Interviewer: The target is a DUF3617 family protein from Bradyrhizobium.

Target sequence: MKSGRFFLTCALVAGGASNVGAAPAKVSGSTALALAGVIAPLSPDLSGAEKKAVAMLFAANSDIPYKKTIVVTADRIVCRTGNVDITMRNCEVTFGKTVKTVNGSTANEIFATEVLAGIPADGAAGSNFESLTRLSCTIDPNAIRQKDGSGADCTFQPGN

Starting binder sequence: DDELMRKTREFAEIFTEGLFKEHGLDYSEALERVEDVFDKAKNPKDLIRKMKKEIRKIEREIKKSKDPKERHKLIVLAAVLAVLVISLEVLLS

Co-folded model of the target and the binder:
């Protein structure tokens, strides 16, 4: 099995599906939780309480004071690799009219989770590429805390 | 905080196994690497620092690896550590 082909064809673009369309890609379970978890802290649309609730799912695994479904969205992620060192990436994450720029290890962390979700990760040094658009994740804190197998689902349009 | 460290470790072990299984990958080596980081960490801030160091090491290993299966495992491990770092930073801020 070749990882590059696996990532691209298994990204739920429905590469094996007979129906052609622009259907969003979909991930669930631990993959979706990881993707939502790295984006949530950047979101201007989430309250501090929501951001802490998401973080507690990963780090504290304790009773979560926030009981409602948390929705994490991002309109667009564009990442650029560094010219000299791939660990010097930066990414722009767009939330409506707000753009957040991250770089260094934070950008590399976002990039790793996007690759895990099957979003294209390869690019020449110094190039921009659109990693995804229309990201929408839902996180059910109660379902994850109760270990019912899935607490997160994401849909997105993969980039190139 | 010893309790934060313990709870984060419990989640990290479950999350590593789960994420690797979702991708059809053997998790035993990755789990050992995760556990080693926790074994060496003295407190939550030190844990963050050590996880970030491990992520940088993994990224260099990915760059050097010519084996697609090994690269896939390394990418998944980086994602595990990434979400933990980000989450701990939120909780400690």
């Amino acid at each position: 099995m070749k990882s590059g082909r696996f990532f691209l064809t298994c990204a739920l673009v429905a590469g094996g599906a007979s129906n052609v369309g622009a259907a969003p890609a979909k991930v669930s379970g631990s993959t979706a939780l990881a993707l939502a978890g790295v984006i949530a802290p950047l979101s201007p649309d989430l309250s501090g309480a929501e951001k802490k609730a998401v973080a507690m799912l990963f780090a504290a695994n304790s009773d979560i004071p926030y009981k409602k479904t948390i929705v994490v969205t991002a309109d667009r992620i564009v990442c650029r690799t560094g010219n000299v060192d791939i660990t010097m990436r930066n990414c722009e994450v767009t939330f409506g009219k707000t753009v957040k720029t991250v770089n260094g290890s934070t950008a590399n962390e976002i990039f790793a989770t996007e690759v895990l979700a099957g979003i294209p990760a390869d690019g020449a040094a110094g190039s921009n590429f659109e990693s995804l658009t229309r990201l929408s994740c839902t996180i059910d804190p109660n379902a994850i805390r109760q270990k019912d197998g899935s607490g997160a689902d994401c849909t997105f349009q993969p980039g190139n | 905080d010893d309790e934060l460290m313990r709870k984060t470790r419990e989640f990290a072990e479950i999350f590593t196994e789960g994420l690797f299984k979702e991708h059809g990958l053997d998790y035993s080596e990755a789990l050992e690497r995760v556990e080693d980081v926790f074994d060496k960490a003295k407190n939550p801030k030190d844990l963050i620092r050590k996880m970030k160091k491990e992520i940088r090491k993994i990224e260099r290993e990915i760059k050097k690896s010519k084996d697609p299966k090994e690269r896939h495992k390394l990418i998944v491990l980086a994602a595990v550590l990434a979400v933990l770092v980000i989450s701990l930073e939120v909780l400690l801020s």

Designer: Every structure and outcome here is a model's prediction, not an experimental measurement.

Interviewer: Is binding impaired by the binder mutation Val90Thr?

Designer: No, it's predicted to be preserved. Val90, in the binder's fourth helix, lies against target Pro41, Lys52 and Ala55. Threonine keeps Ala55 and trades the others for Lys51, so a similarly shaped polar residue seems tolerable. The starting design remains the running best.

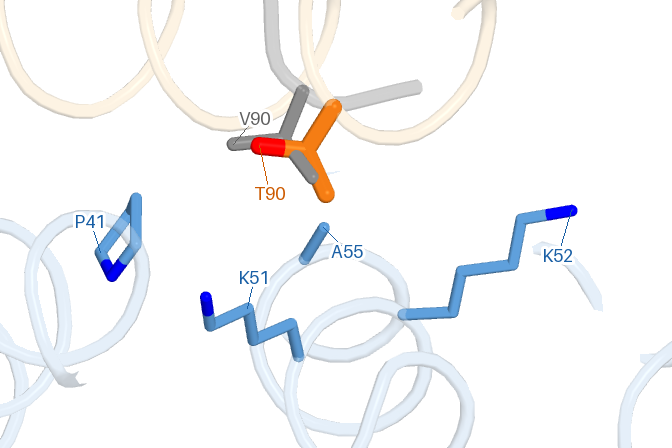
Val90Thr near target Pro41, Lys51, Lys52 and Ala55, with the old side chain gray, the new one orange and target residues blue. Only one of the repeated predictions is pictured each time, with dashes for its possible hydrogen bonds; a bond that most other predictions lack is treated as absent in the text.

Interviewer: Which way does Lys7Asn shift affinity?

Designer: Upward, by prediction, and this variant becomes the running best. Both residues touch target Ala60 from the binder's first helix. Elsewhere, binder Ile62 gains target Ile86 and binder Val83 gains target Val38, while binder Ala79 loses target Leu116. A short, neutral polar residue may suit this spot, though the contacts don't establish why.

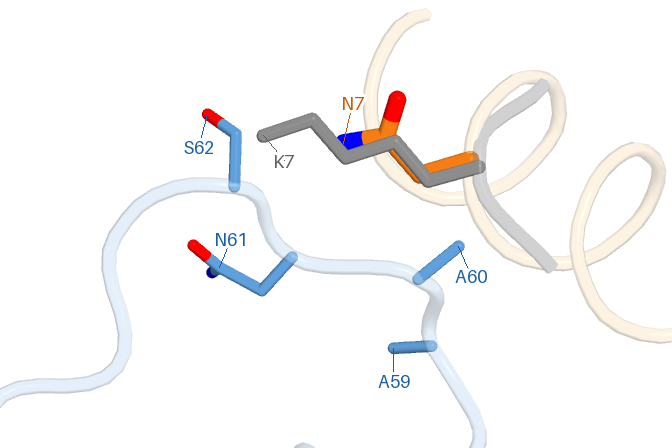
Lys7Asn beside target Ala59, Ala60, Asn61 and Ser62.

Interviewer: Would the binder bind better or worse after Glu22Lys and Leu91Pro?

Designer: Far worse, the model predicts. Glu22, in the first helix, hydrogen-bonds to target Ser30 and Thr31, including their backbone, while Leu91, in the fourth, rests against target Ala55 and Met56. The variant can't be placed reliably on the target. Lysine cannot accept those hydrogen bonds and proline disrupts helices, so either could be responsible.

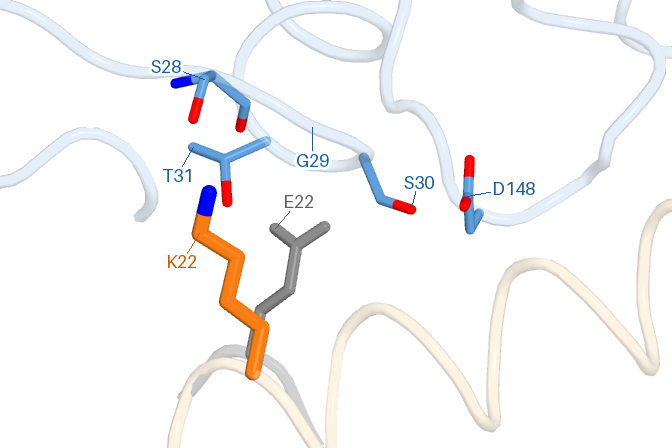
Glu22Lys near target Gly29, Ser30 and Thr31, with the variant laid onto the earlier design's pose.

Interviewer: Were the binder to carry His23Asn, how would it fare?

Designer: Worse than the running best, as modelled. His23, in the first helix, hydrogen-bonds to target Thr31 and leans on target Leu116. Asparagine loses the bond and only grazes the leucine, probably because it is too short.

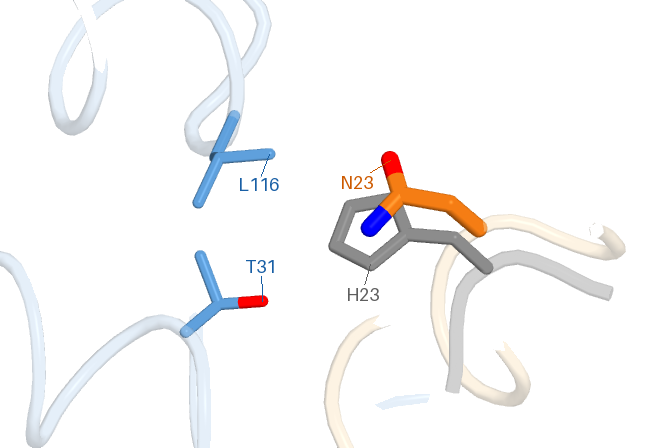
His23Asn with target Thr31 and Leu116.

Interviewer: Does Ile86Gly impair binding?

Designer: Yes, severely, in the prediction. Binder Ile86 extends from the fourth helix onto target Val38 and Pro41. Glycine retains only a faint contact with Pro41, and binder Val83 shifts from target Gly37 and Val38 to Ala34. Removing the side chain likely leaves this hydrophobic patch uncovered.

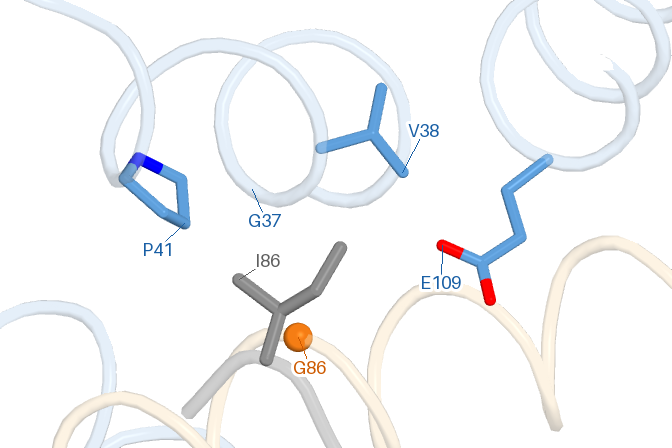
Ile86Gly with target Gly37, Val38, Pro41 and Glu109.

Interviewer: Where does affinity go with Ala79Gly and Val83Thr?

Designer: Predicted affinity drops sharply. Both sit in the fourth helix. Ala79 fits against target Ala112 and Thr113, which glycine scarcely reaches. Val83 covers target Gly37, Val38 and Phe58, whereas threonine meets Ala34 and Phe58. Lost packing or a hydroxyl in nonpolar surroundings could be costly, but neither mutation is tested alone.

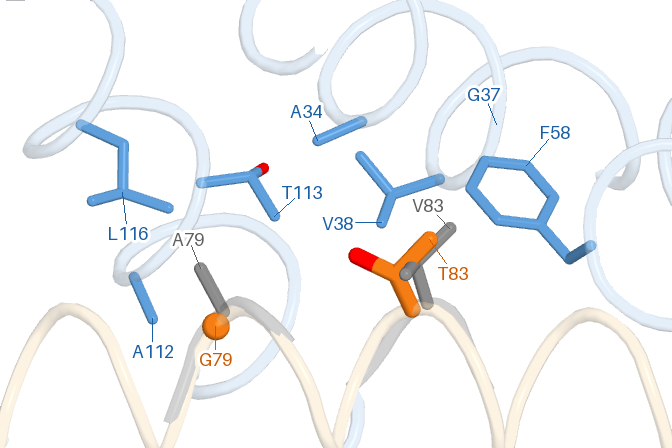
Ala79Gly and Val83Thr among target Ala34, Gly37, Val38, Phe58, Ala112 and Thr113.

Interviewer: Is binding better or worse after Lys63Glu and Leu91Lys?

Designer: Much worse, computationally. Lys63, in the third helix, touches target Val84, and Leu91 covers target Ala55 and Met56. The mutations reverse one charge and put another on a nonpolar surface, and the model finds no convincing arrangement of the complex. Both variants that replace Leu91 fare badly, but each carries a second mutation, so its role remains an inference.

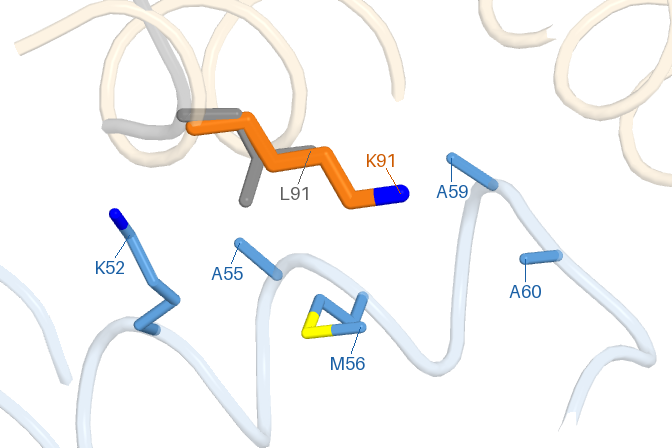
Leu91Lys near target Lys52, Ala55, Met56 and Ala59.

Interviewer: How would a binder with Asn7Val compare with the running best?

Designer: It's expected to do far worse. Valine still touches target Ala60, but binder Ala79 loses target Ala112 and Thr113, and binder Ile62 loses target Ile86, while other contacts form. The local contact doesn't explain the drop. Since lysine and asparagine both do better, position 7 may prefer a polar residue.

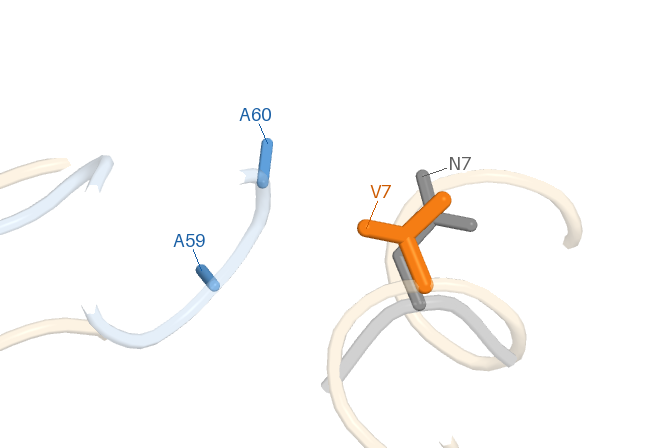
Asn7Val beside target Ala59 and Ala60.

Interviewer: Is binding impaired by Leu19Asn?

Designer: Yes, the predicted loss is large. Leu19, in the first helix, nestles among target Ser30, Thr31 and Leu116. Asparagine keeps Leu116 and hydrogen-bonds to Thr31, but leaves Ser30. Nearby, binder Glu22 loses its contact with target Gly29 and its bond to the Ser30 backbone. The new bond apparently cannot make up for leucine's fit.

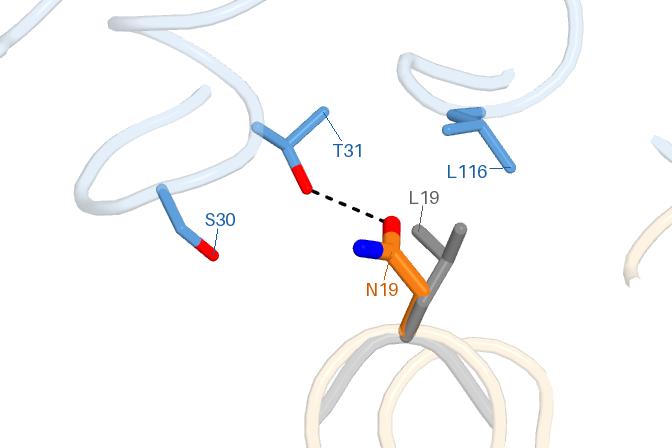
Leu19Asn with target Ser30, Thr31 and Leu116, the old binder laid onto the new pose.

Interviewer: In which direction do Asn7Trp and Ile75Thr move affinity?

Designer: Steeply downward, according to the model. Tryptophan still meets target Ala60, and threonine, in the fourth helix, still meets target Val115, while binder Val83 slips off target Gly37 and Val38. The result fits a polar preference at position 7, but threonine also offers Val115 less hydrophobic surface, so the cause is unresolved.

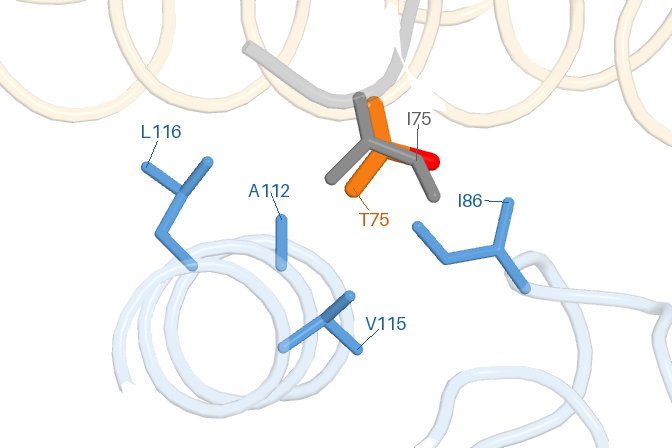
Ile75Thr near target Ile86, Ala112, Val115 and Leu116.

Interviewer: Would it bind better or worse after Arg71Leu?

Designer: Worse, the prediction says. Arg71, in the fourth helix, forms a salt bridge with target Asp85. Leucine cannot, and touches target Phe7 instead. Binder Ala79 also loses target Ala112. The charge pair seems worth more than the new nonpolar contact.

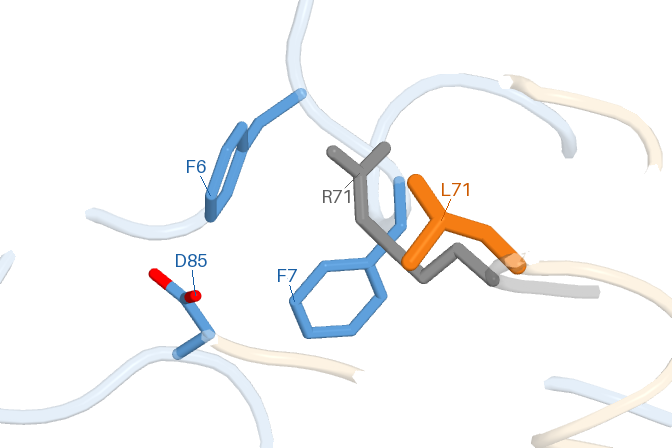
Arg71Leu with target Phe6, Phe7 and Asp85.

Interviewer: Were the binder to carry Ala82Gly, how would it fare?

Designer: Better, as computed, so it joins Lys7Asn in the running best. Ala82, in the fourth helix, presses against target Glu109, which glycine only brushes. Binder residues Ile75, Ala79 and Ile86 gain target Ala112, Leu116 and Glu109 respectively, though Ala79 loses target Thr113. Removing the methyl group may let the helix settle more comfortably.

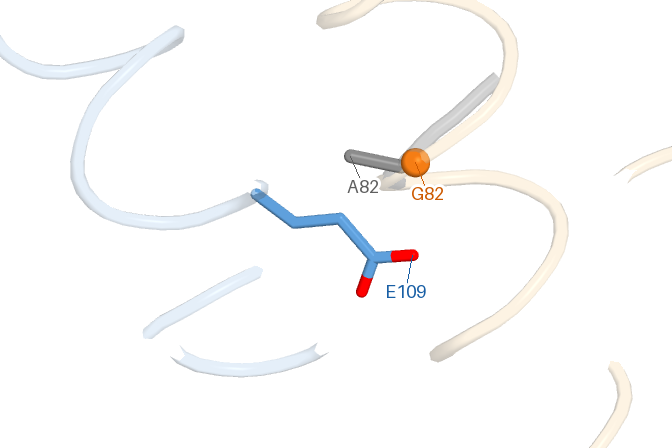
Ala82Gly beside target Glu109.

Interviewer: Do Phe11Val and Gly18Asn impair binding?

Designer: Not at all; predicted binding improves, and both are carried forward. In the first helix, Phe11 touches target Leu57 and Phe58, while valine keeps only Phe58. Gly18 skims target Ser30, and asparagine skims both Ser30 and Gln146. Binder Asn7 also loses a hydrogen bond that it makes to the target Ala60 backbone in the preceding design. These contacts don't account for the gain, and neither mutation can take sole credit.

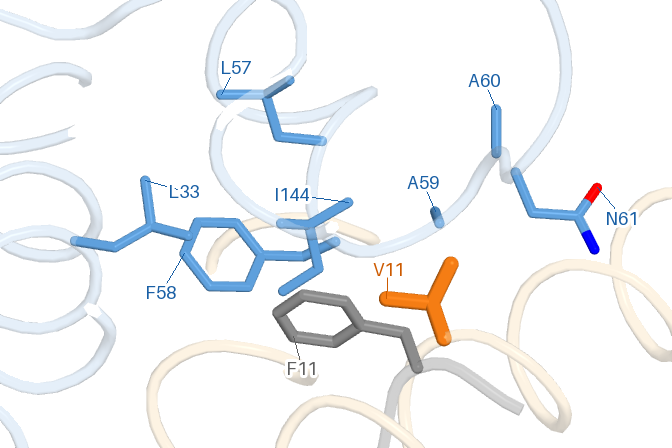
Phe11Val near target Leu33, Leu57, Phe58 and Ala59.

Interviewer: Which way does His23Gln shift affinity?

Designer: Neither way; modelled affinity holds, and the running best keeps histidine. Glutamine gives up the bond to target Thr31, but stays against target Leu116 and hydrogen-bonds to its backbone. Set beside the shorter asparagine, this suggests that position 23 needs enough reach to pack and find a polar partner.

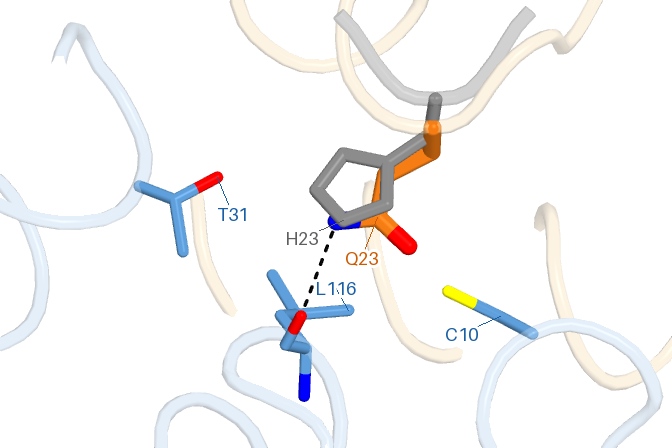
His23Gln with target Cys10, Thr31 and Leu116.

Interviewer: Is binding better or worse after Val76Thr?

Designer: Neither, it's predicted to be similar, and valine stays. Both residues touch target Leu116 from the fourth helix, although the variant loses contacts between binder Ala79 and that leucine, and between binder Leu91 and target Lys52. Threonine's valine-like shape is probably sufficient here.

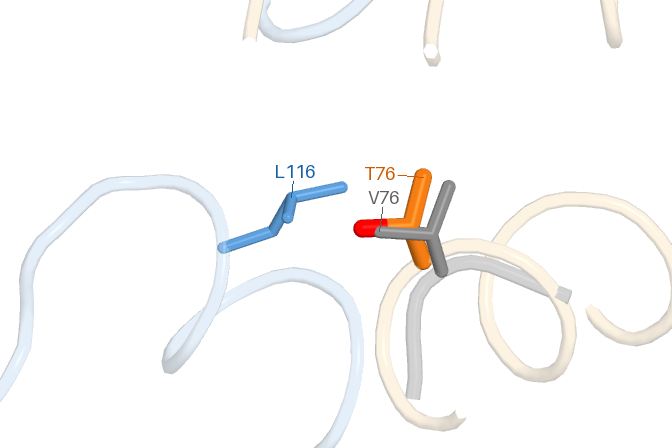
Val76Thr beside target Leu116.

Interviewer: How would a binder carrying Ala78Asp fare?

Designer: About on par in the model, so the running best stands. Ala78, in the fourth helix, has only a glancing contact with target Ile86. Aspartate puts a negative charge near target Glu109, as binder Glu59 now does too, and binder Leu19 and Ala79 lose target Leu116. That looks unfavorable, and the contacts don't explain the tolerance.

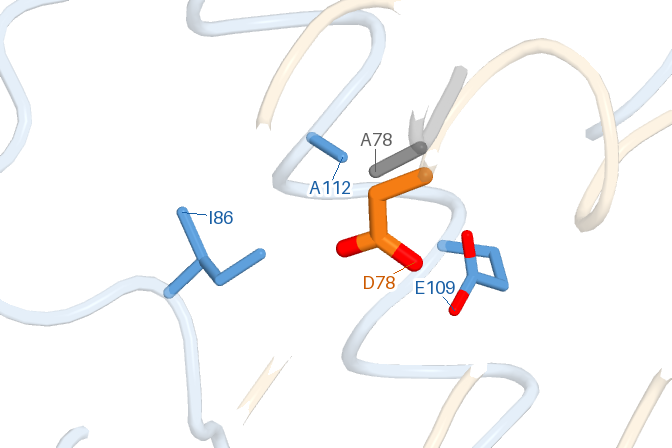
Ala78Asp with target Ile86, Glu109 and Ala112.

Interviewer: Is binding impaired by Glu10Asn?

Designer: No, it's expected to be unchanged, and the mutation isn't kept. Neither residue at this first-helix position makes a lasting contact with the target, which probably explains why removing the charge matters little.

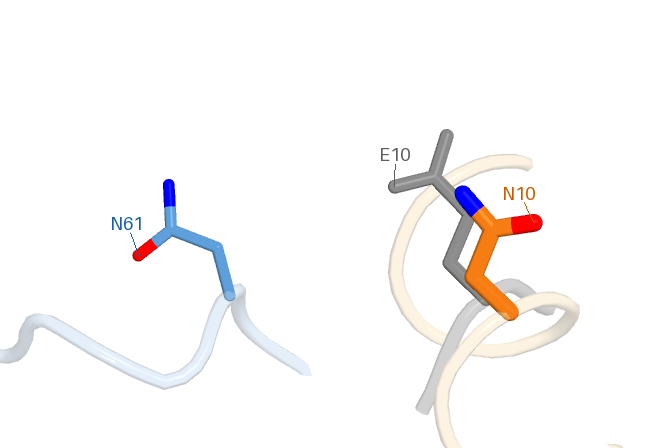
Glu10Asn with target Asn61.

Interviewer: Where do Leu19Tyr and Glu22Met take affinity?

Designer: Far downward, by prediction. Tyrosine retains leucine's target partners, Ser30, Thr31 and Leu116, and hydrogen-bonds to the backbone of the first two. Methionine loses all of Glu22's bonds to Ser30 and Thr31, and binder His23 loses its Thr31 bond. Losing that network is a plausible cause, but tyrosine's bulk could contribute.

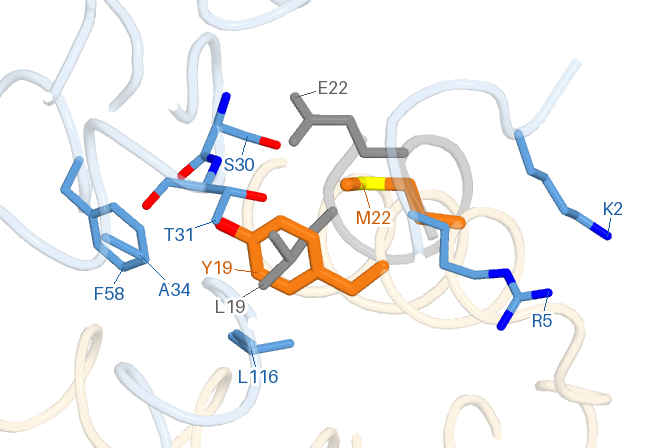
Leu19Tyr and Glu22Met near target Ser30, Thr31, Ala34, Phe58 and Leu116.

Interviewer: Which design is best overall?

Designer: The one carrying Lys7Asn, Phe11Val, Gly18Asn and Ala82Gly. It is predicted to bind far better than the starting design, with a confidently modelled interface.

Final binder sequence: DDELMRNTREVAEIFTENLFKEHGLDYSEALERVEDVFDKAKNPKDLIRKMKKEIRKIEREIKKSKDPKERHKLIVLAAVLGVLVISLEVLLS

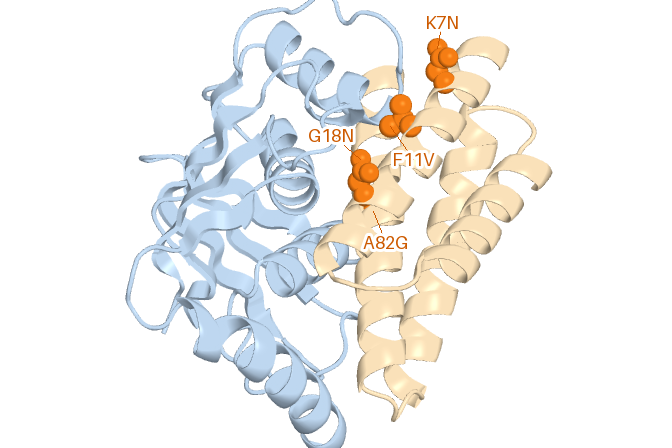
The final complex, with the target pale blue, the binder pale orange and side chains that differ from the start as orange spheres.

Interviewer: What does this target want from a binder?

Designer: The predictions favor a largely hydrophobic face on the first and fourth helices. Binder Leu19 against target Ser30, Thr31 and Leu116, and binder Ile86 against target Val38 and Pro41, have the clearest support. Binder Phe15, Val83 and Leu84 gather around target Phe58, and binder Leu91 covers target Ala55 and Met56, though none is tested alone.

Among the binder's polar residues, they favor asparagine at 7, histidine or glutamine at 23, and Arg71 to pair with target Asp85. Glu22 looks worth keeping for its bonds to target Ser30 and Thr31, although it only changes alongside other mutations. Glycine is preferred to alanine at 82, and Val11 with Asn18 is favored as a pair. Binder positions 10, 76, 78 and 90 tolerate the polar replacements tried.

They argue against valine at 7, asparagine at 19 or 23, leucine at 71 and glycine at 86. On weaker evidence from paired mutations, they also discourage tryptophan at 7, proline or lysine at 91, and combining glycine at 79 with threonine at 83.